Tuning a Nanobody to a Glutaredoxin Domain

A binder at this site must cover greasy side chains while also satisfying the polar groups between them. The target, a glutaredoxin domain-containing protein from candidate-phyla bacteria, presents loops bearing threonine, cysteine, leucine and valine beside a helix that mixes polar and nonpolar residues. Every structure and outcome below is a computed view of this interface, not a laboratory finding.

Target sequence: MSKITIYSTATCGYCKMLKSYLQSKDIDYDEKHADQDQKLAEELYEKSGQLGVPFTIIEKEDGTVEKVLGFDRNKINSVLGIA

Starting nanobody: QVQLVESGGGVVQTGDSLMLSCTVSGHTSSVYLAGWFRQTPRKQREFVAAIHVEYGITIYGNSVKGRFTVSRDNAKNMVYLRMNSLKPEDTAVYFCAVQVNSPRLRVPAEKMDYWGQGTQVTVSS

Residues are numbered sequentially along each chain, not by an antibody scheme. At the start, the binder's CDR2 supplies most contacts. Nearby, binder T58 hydrogen-bonds to target Q38, framework Y60 rests against that same glutamine, and framework K65 forms a salt bridge with target E42. All mutations are in the binder, and each mutant is made from and compared with the parent, the best design so far.

Mutant 1 combines Y55→F and R106→F. In CDR2, Y55 lies against target T9, C12 and V53; in CDR3, R106 touches target G49. The pair may render the binder far less potent than the parent. No reliable complex emerges, and the lost hydroxyl cannot be separated from the change in CDR3.

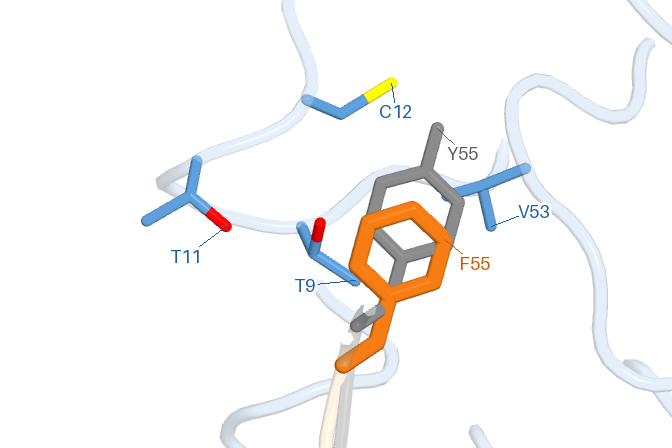
Y55→F beside target T9, T11, C12 and V53, with the old side chain gray, the new one orange and target residues blue, as in the other close-ups. These views use one predicted model apiece and draw its polar contacts as dashes; the description keeps to bonds found in a majority of the models.

Mutant 2 pairs L33→W with Y55→N. L33, in CDR1, grazes target L51, while Y55 covers the T9, C12 and V53 patch. The combination is predicted to be highly detrimental to binding. The binder's placement becomes uncertain, perhaps through crowding at 33, lost cover at 55, or both.

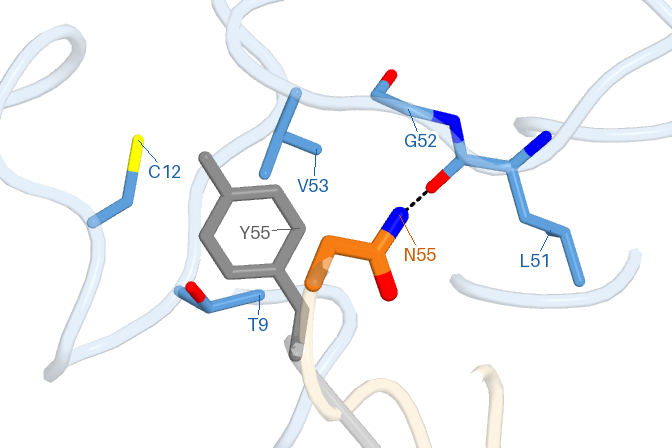
Y55→N with target T9, C12, L51 and V53.

Mutant 3 carries I57→R alone. This CDR2 isoleucine nestles among target T9, A34, A41, L51 and V53. The mutant is expected to bind much more weakly than the parent. It has no dependable pose, plausibly because a long, charged side chain is costly to bury in a mostly nonpolar pocket.

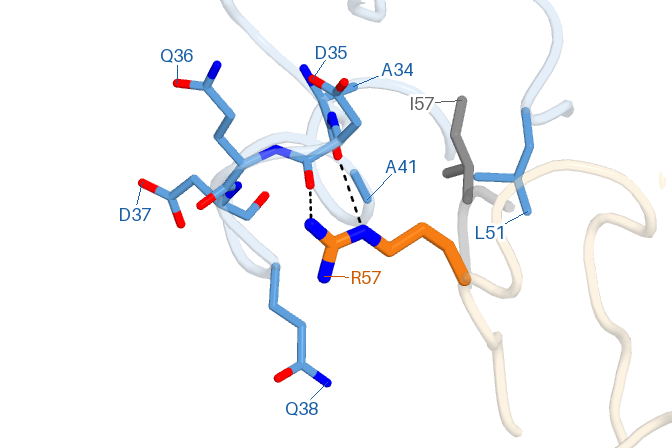
I57→R with target A34, D35, Q38, A41 and L51.

Mutant 4 makes Y55→I, replacing the ring that meets target T9, C12 and V53. Predicted affinity falls far below the parent's. The model cannot settle on a complex, which suggests that hydrophobicity alone does not suffice here.

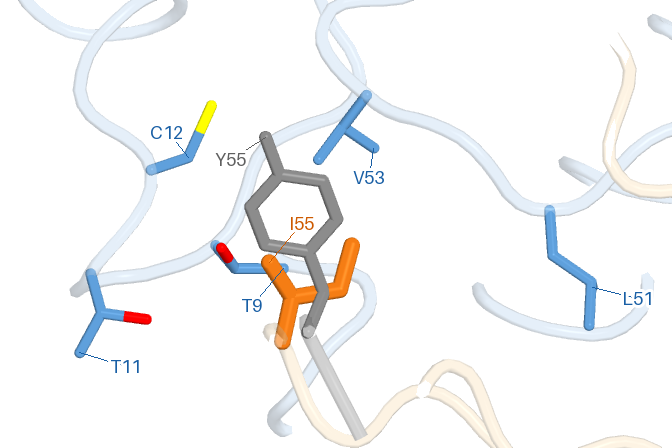
Y55→I with target T9, C12 and V53.

Mutant 5 introduces I57→T in the pocket lined by target T9, A34, A41, L51 and V53. Computed affinity is reduced. T57 retains target A34 and L51 and hydrogen-bonds to the L51 backbone, while binder Y55 gains target G52. These additions apparently do not repay the lost packing on T9, A41 and V53.

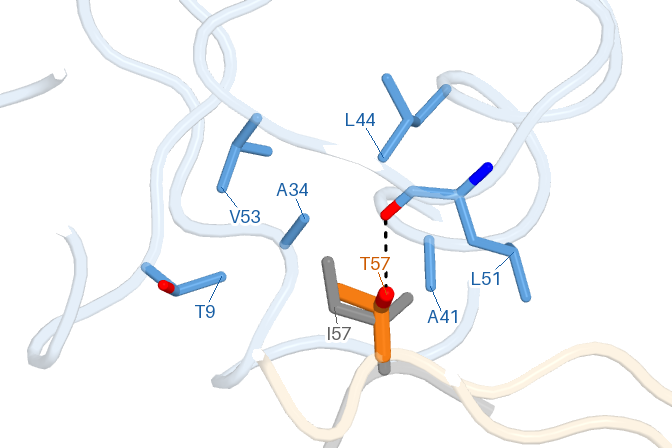
I57→T with target T9, A34, A41, L51 and V53.

Mutant 6 joins H52→R to L105→P. H52, in CDR2, leans on target L51, and L105, in CDR3, brushes target G49, Q50 and L51. Together they may leave the binder about as potent as the parent. R52 scarcely reaches L51, but P105 packs against it and makes a backbone-to-backbone hydrogen bond. Binder R104 gains packing and a hydrogen bond at target L69, and R106 meets target Q50. Gains in CDR3 may offset a loss in CDR2. The parent is retained.

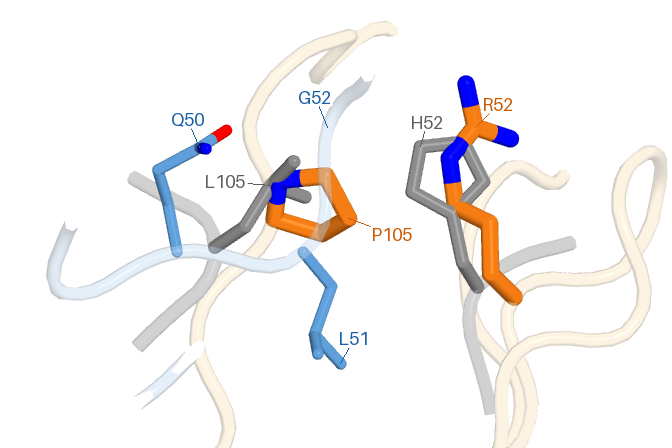
L105→P and H52→R with target Q50, L51 and G52.

Mutant 7 places I57→F among target T9, A34, A41, L51 and V53, the isoleucine's neighbors. The mutation is predicted to harm binding severely. No convincing pose results. Since phenylalanine is also nonpolar, shape is the likelier difficulty.

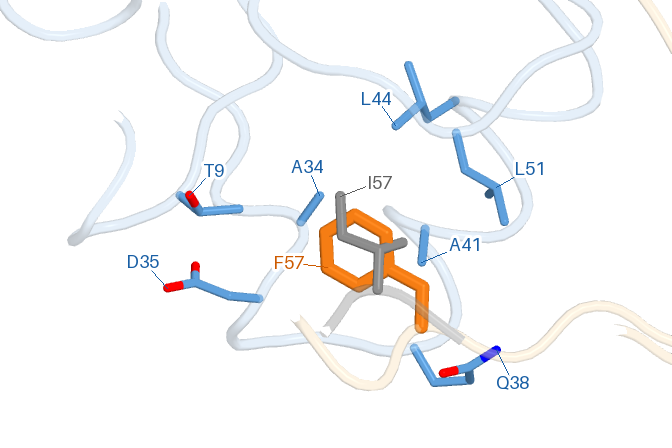
I57→F with target T9, A34, A41 and L51.

Mutant 8 combines L33→I, at a residue just within reach of target L51, with Y55→A, at the ring covering target T9, C12 and V53. It is modelled as a far weaker binder, without a trustworthy pose. Removing the ring is the more drastic change, although its effect is not isolated.

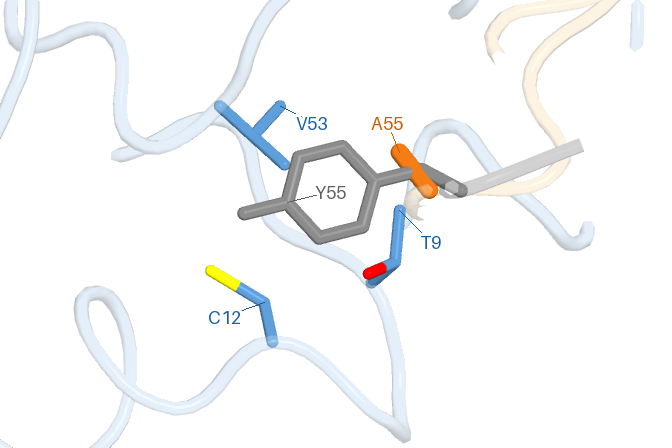
Y55→A with target T9, C12 and V53.

Mutant 9 pairs H52→R with R106→S, changing residues that contact target L51 and G49, respectively. Predicted affinity drops sharply, and the binder's position is unresolved. R52 was tolerated in mutant 6, so either P105 compensated there or S106 is damaging here.

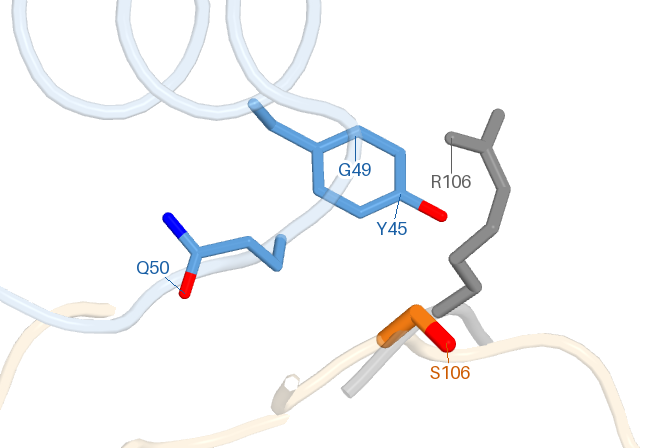
R106→S with target Y45, G49 and Q50.

Mutant 10 brings together Y55→D and L105→P. The tyrosine covers target T9, C12 and V53; the leucine skims target G49, Q50 and L51. Computed affinity is essentially unchanged, and the parent stays. D55 hydrogen-bonds to target T9 and T11 and still packs on T9. P105 again grips target L51 through packing and a backbone hydrogen bond, while binder R104 and R106 reach target L69 and Q50. The new polar bonds, the CDR3 contacts, or both may compensate for the missing ring.

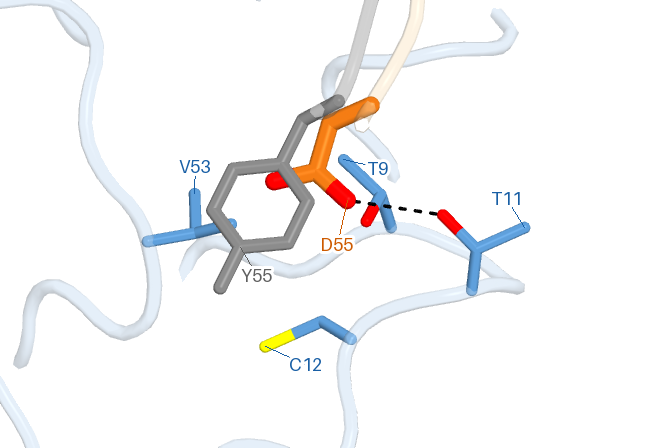
Y55→D with target T9, T11, C12 and V53.

Mutant 11 carries H52→W and L105→M. The histidine rests on target L51, and the leucine lightly touches G49 through L51. The pair may make the binder less potent. The pose shifts: W52 meets target T9, D35 and L51, and M105 reaches G70, F71 and D72. Binder L33, F47 and Y55 gain target L51, Y45 and D35, respectively, but Y55 loses C12 and V53, and I57 loses T9. The new contacts seem a poor exchange for the original CDR2 fit.

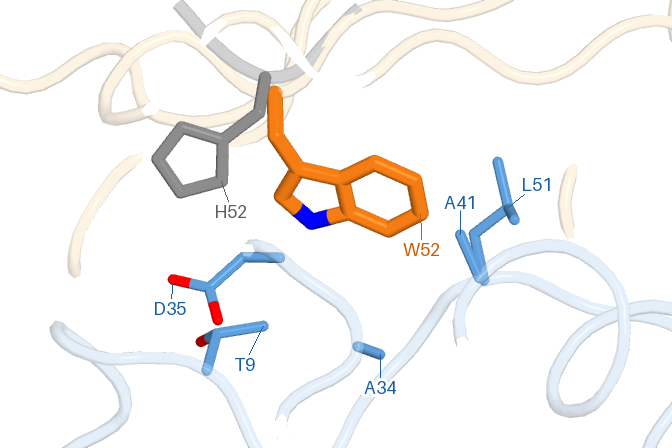
H52→W with target T9, D35 and L51, the parent laid onto the mutant's pose.

Mutant 12 makes Y55→T over target T9, C12 and V53, the tyrosine's partners. This is predicted to be very damaging to binding, and no firm pose is found. Threonine keeps a hydroxyl but probably lacks the reach to cover the patch.

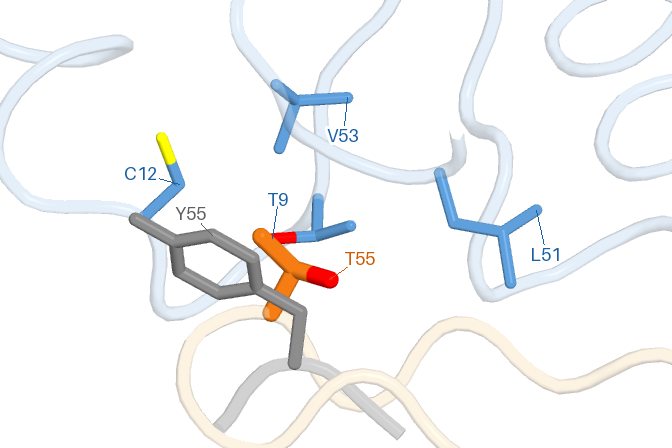
Y55→T with target T9, C12 and V53.

Mutant 13 substitutes Y55→R at the same contact with target T9, C12 and V53. A much weaker binder is expected, with no assured placement. Length alone evidently does not replace the ring, and arginine cannot accept hydrogen bonds from threonines as aspartate can.

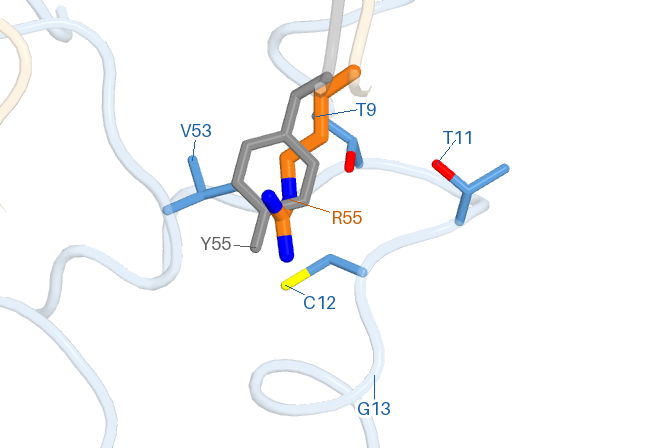
Y55→R with target T9, T11, C12 and V53.

Mutant 14 combines I59→D and R106→Y. I59, in CDR2, packs against target E42, Y45 and L51, while R106 touches G49. The pair greatly lowers predicted affinity and yields no credible complex. Aspartate would remove nonpolar contact and bring a like charge near E42, though Y106 may also contribute.

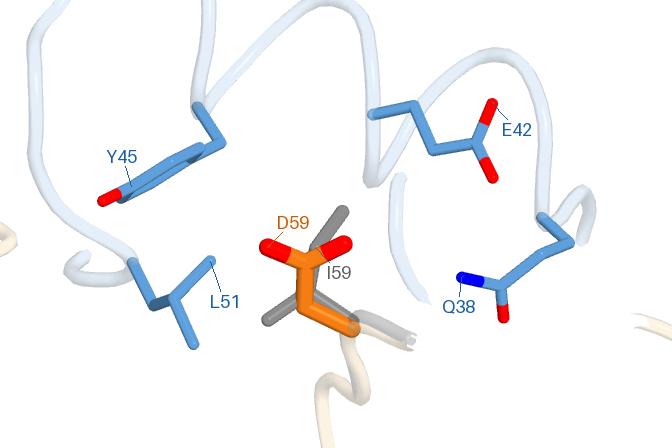
I59→D with target E42, Y45 and L51, the mutant laid onto the parent's pose.

Mutant 15 pairs H52→N with R106→E, at the residues contacting target L51 and G49, respectively. Computed affinity improves, and this mutant becomes the parent. N52 hydrogen-bonds to the backbone of target L51, binder L105 now packs on that leucine, and E106 only brushes target G49 and Q50. A compact amide satisfying an exposed backbone group is a plausible explanation, but neither mutation is tested alone.

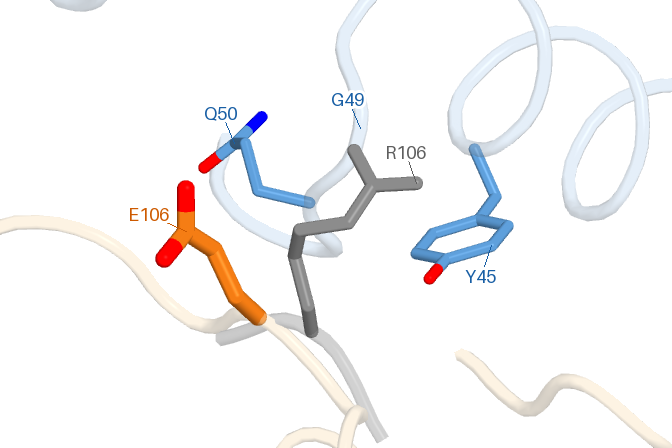
R106→E with target Y45, G49 and Q50.

Mutant 16 adds N52→D and I59→R to the new parent. N52 bonds to the target's L51 backbone, and I59 lies against E42, Y45 and L51. The changes may render the binder far less potent. No reliable pose remains. Aspartate lacks the amide's hydrogen-bond donor, and arginine may disrupt the packing at 59 despite the nearby glutamate; either could be responsible.

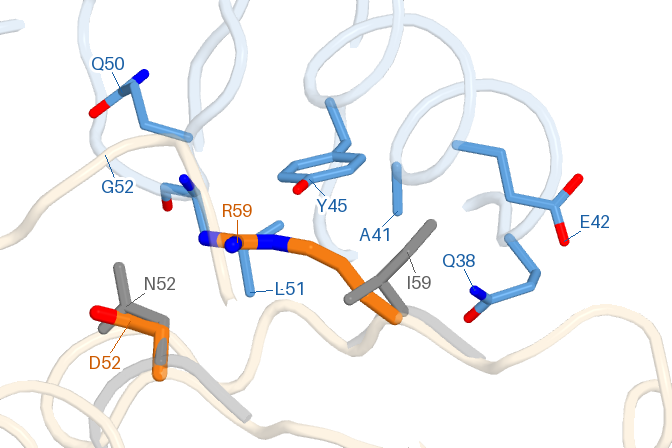
I59→R and N52→D with target E42, Y45 and L51, the mutant laid onto the parent's pose.

Mutant 17 joins Y55→W to I57→A. Y55 covers target T9, C12 and V53, and I57 now contacts T9, A34, A41, L44 and V53. The pair is predicted to be strongly detrimental, leaving the complex ill-defined. Alanine probably underfills the pocket, and tryptophan's separate effect is unknown.

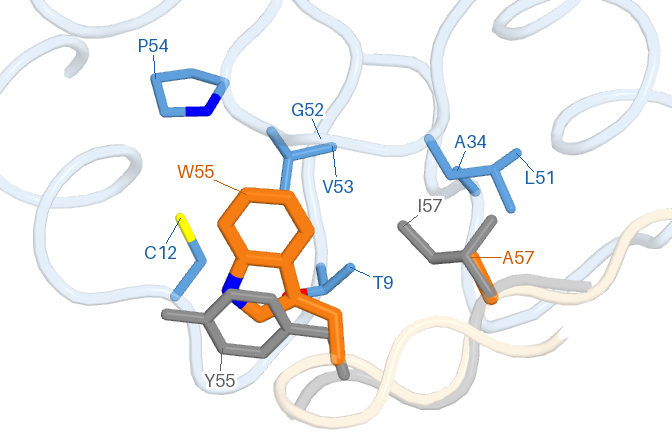
Y55→W and I57→A with target T9, C12, A34 and V53, the mutant laid onto the parent's pose.

Mutant 18 introduces Y32→R at a CDR1 position with no persistent target contact. It is modelled as a stronger binder and becomes the parent. R32 makes no lasting contact either, although binder I57 gains target D35. The contacts do not explain the improvement.

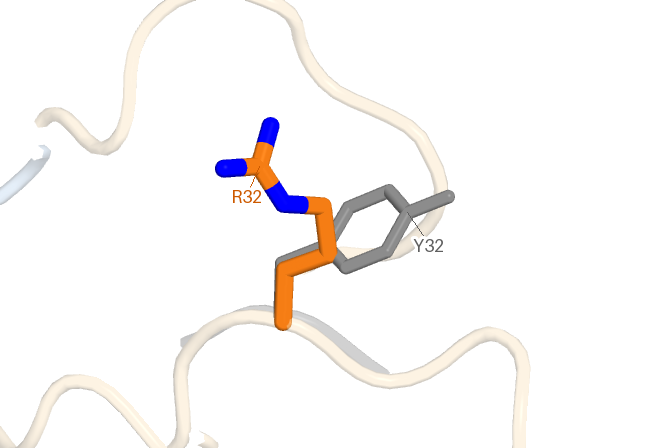
Y32→R, with no target residue close enough to be drawn.

Mutant 19 combines I57→Y and V107→M. I57 touches target T9, A34, D35, A41, L44 and V53, while V107, in CDR3, rests on target Y45. Predicted affinity falls steeply. Y57 keeps A34, A41 and L44 and both packs on and hydrogen-bonds to L51, but gives up T9, D35 and V53. M107 touches Y45 and L51, while binder L33 and Y60 lose target L51 and Q38. The larger side chains may unseat the surrounding interface.

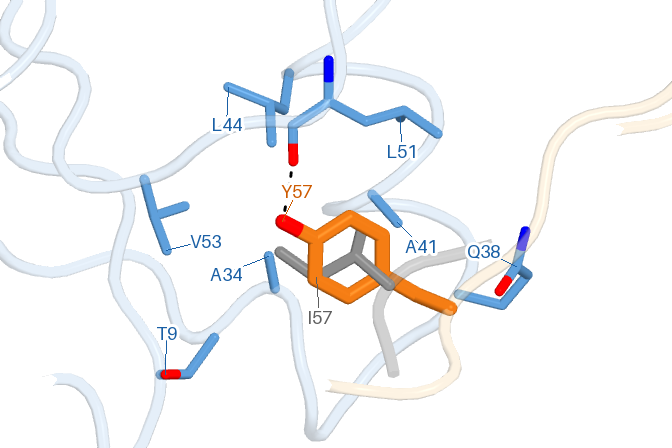
I57→Y with target T9, A34, A41, L44, L51 and V53.

The best design is mutant 18, carrying Y32→R, H52→N and R106→E. Its interface is modelled with confidence, and it is predicted to bind far better than the starting nanobody.

Final sequence: QVQLVESGGGVVQTGDSLMLSCTVSGHTSSVRLAGWFRQTPRKQREFVAAINVEYGITIYGNSVKGRFTVSRDNAKNMVYLRMNSLKPEDTAVYFCAVQVNSPRLEVPAEKMDYWGQGTQVTVSS

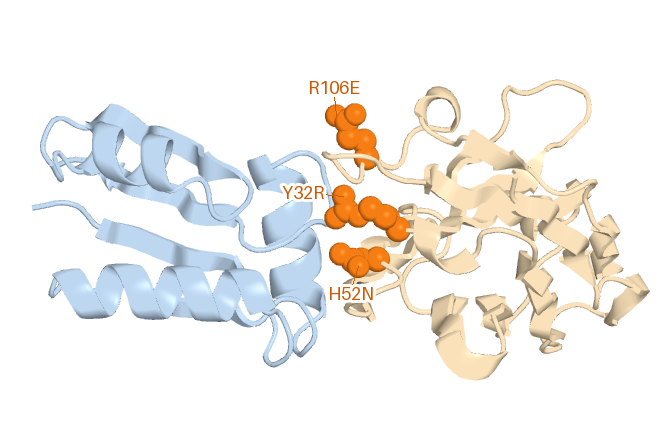
The final complex, with the target pale blue, the binder pale orange and the side chains that differ from the start as orange spheres.

For this target, the predictions favor an interface centered on CDR2. Binder position 57 prefers isoleucine in the pocket around target A34, A41, L44 and V53; polar, charged and aromatic replacements fare worse. Position 55 prefers tyrosine over target T9, C12 and V53, with aspartate an even substitute only in the company of P105. Position 59 is best left nonpolar against target Y45 and L51, although its charged replacements are tested only in pairs.

Target L51 offers both a side chain to cover and a backbone to bond. In the final model, binder L33, I59 and L105 cover it, while N52 and the L105 backbone supply hydrogen bonds. Around this center, binder T58 and Y60 hold target Q38, K65 pairs with E42, R104 engages S48 and Q50, and V107 rests on Y45. The predictions also favor R32, and E106 together with N52, though neither R32 nor E106 makes a firm contact. Above all, they disfavor trading the close packing at 55 and 57 for extra bulk or positive charge.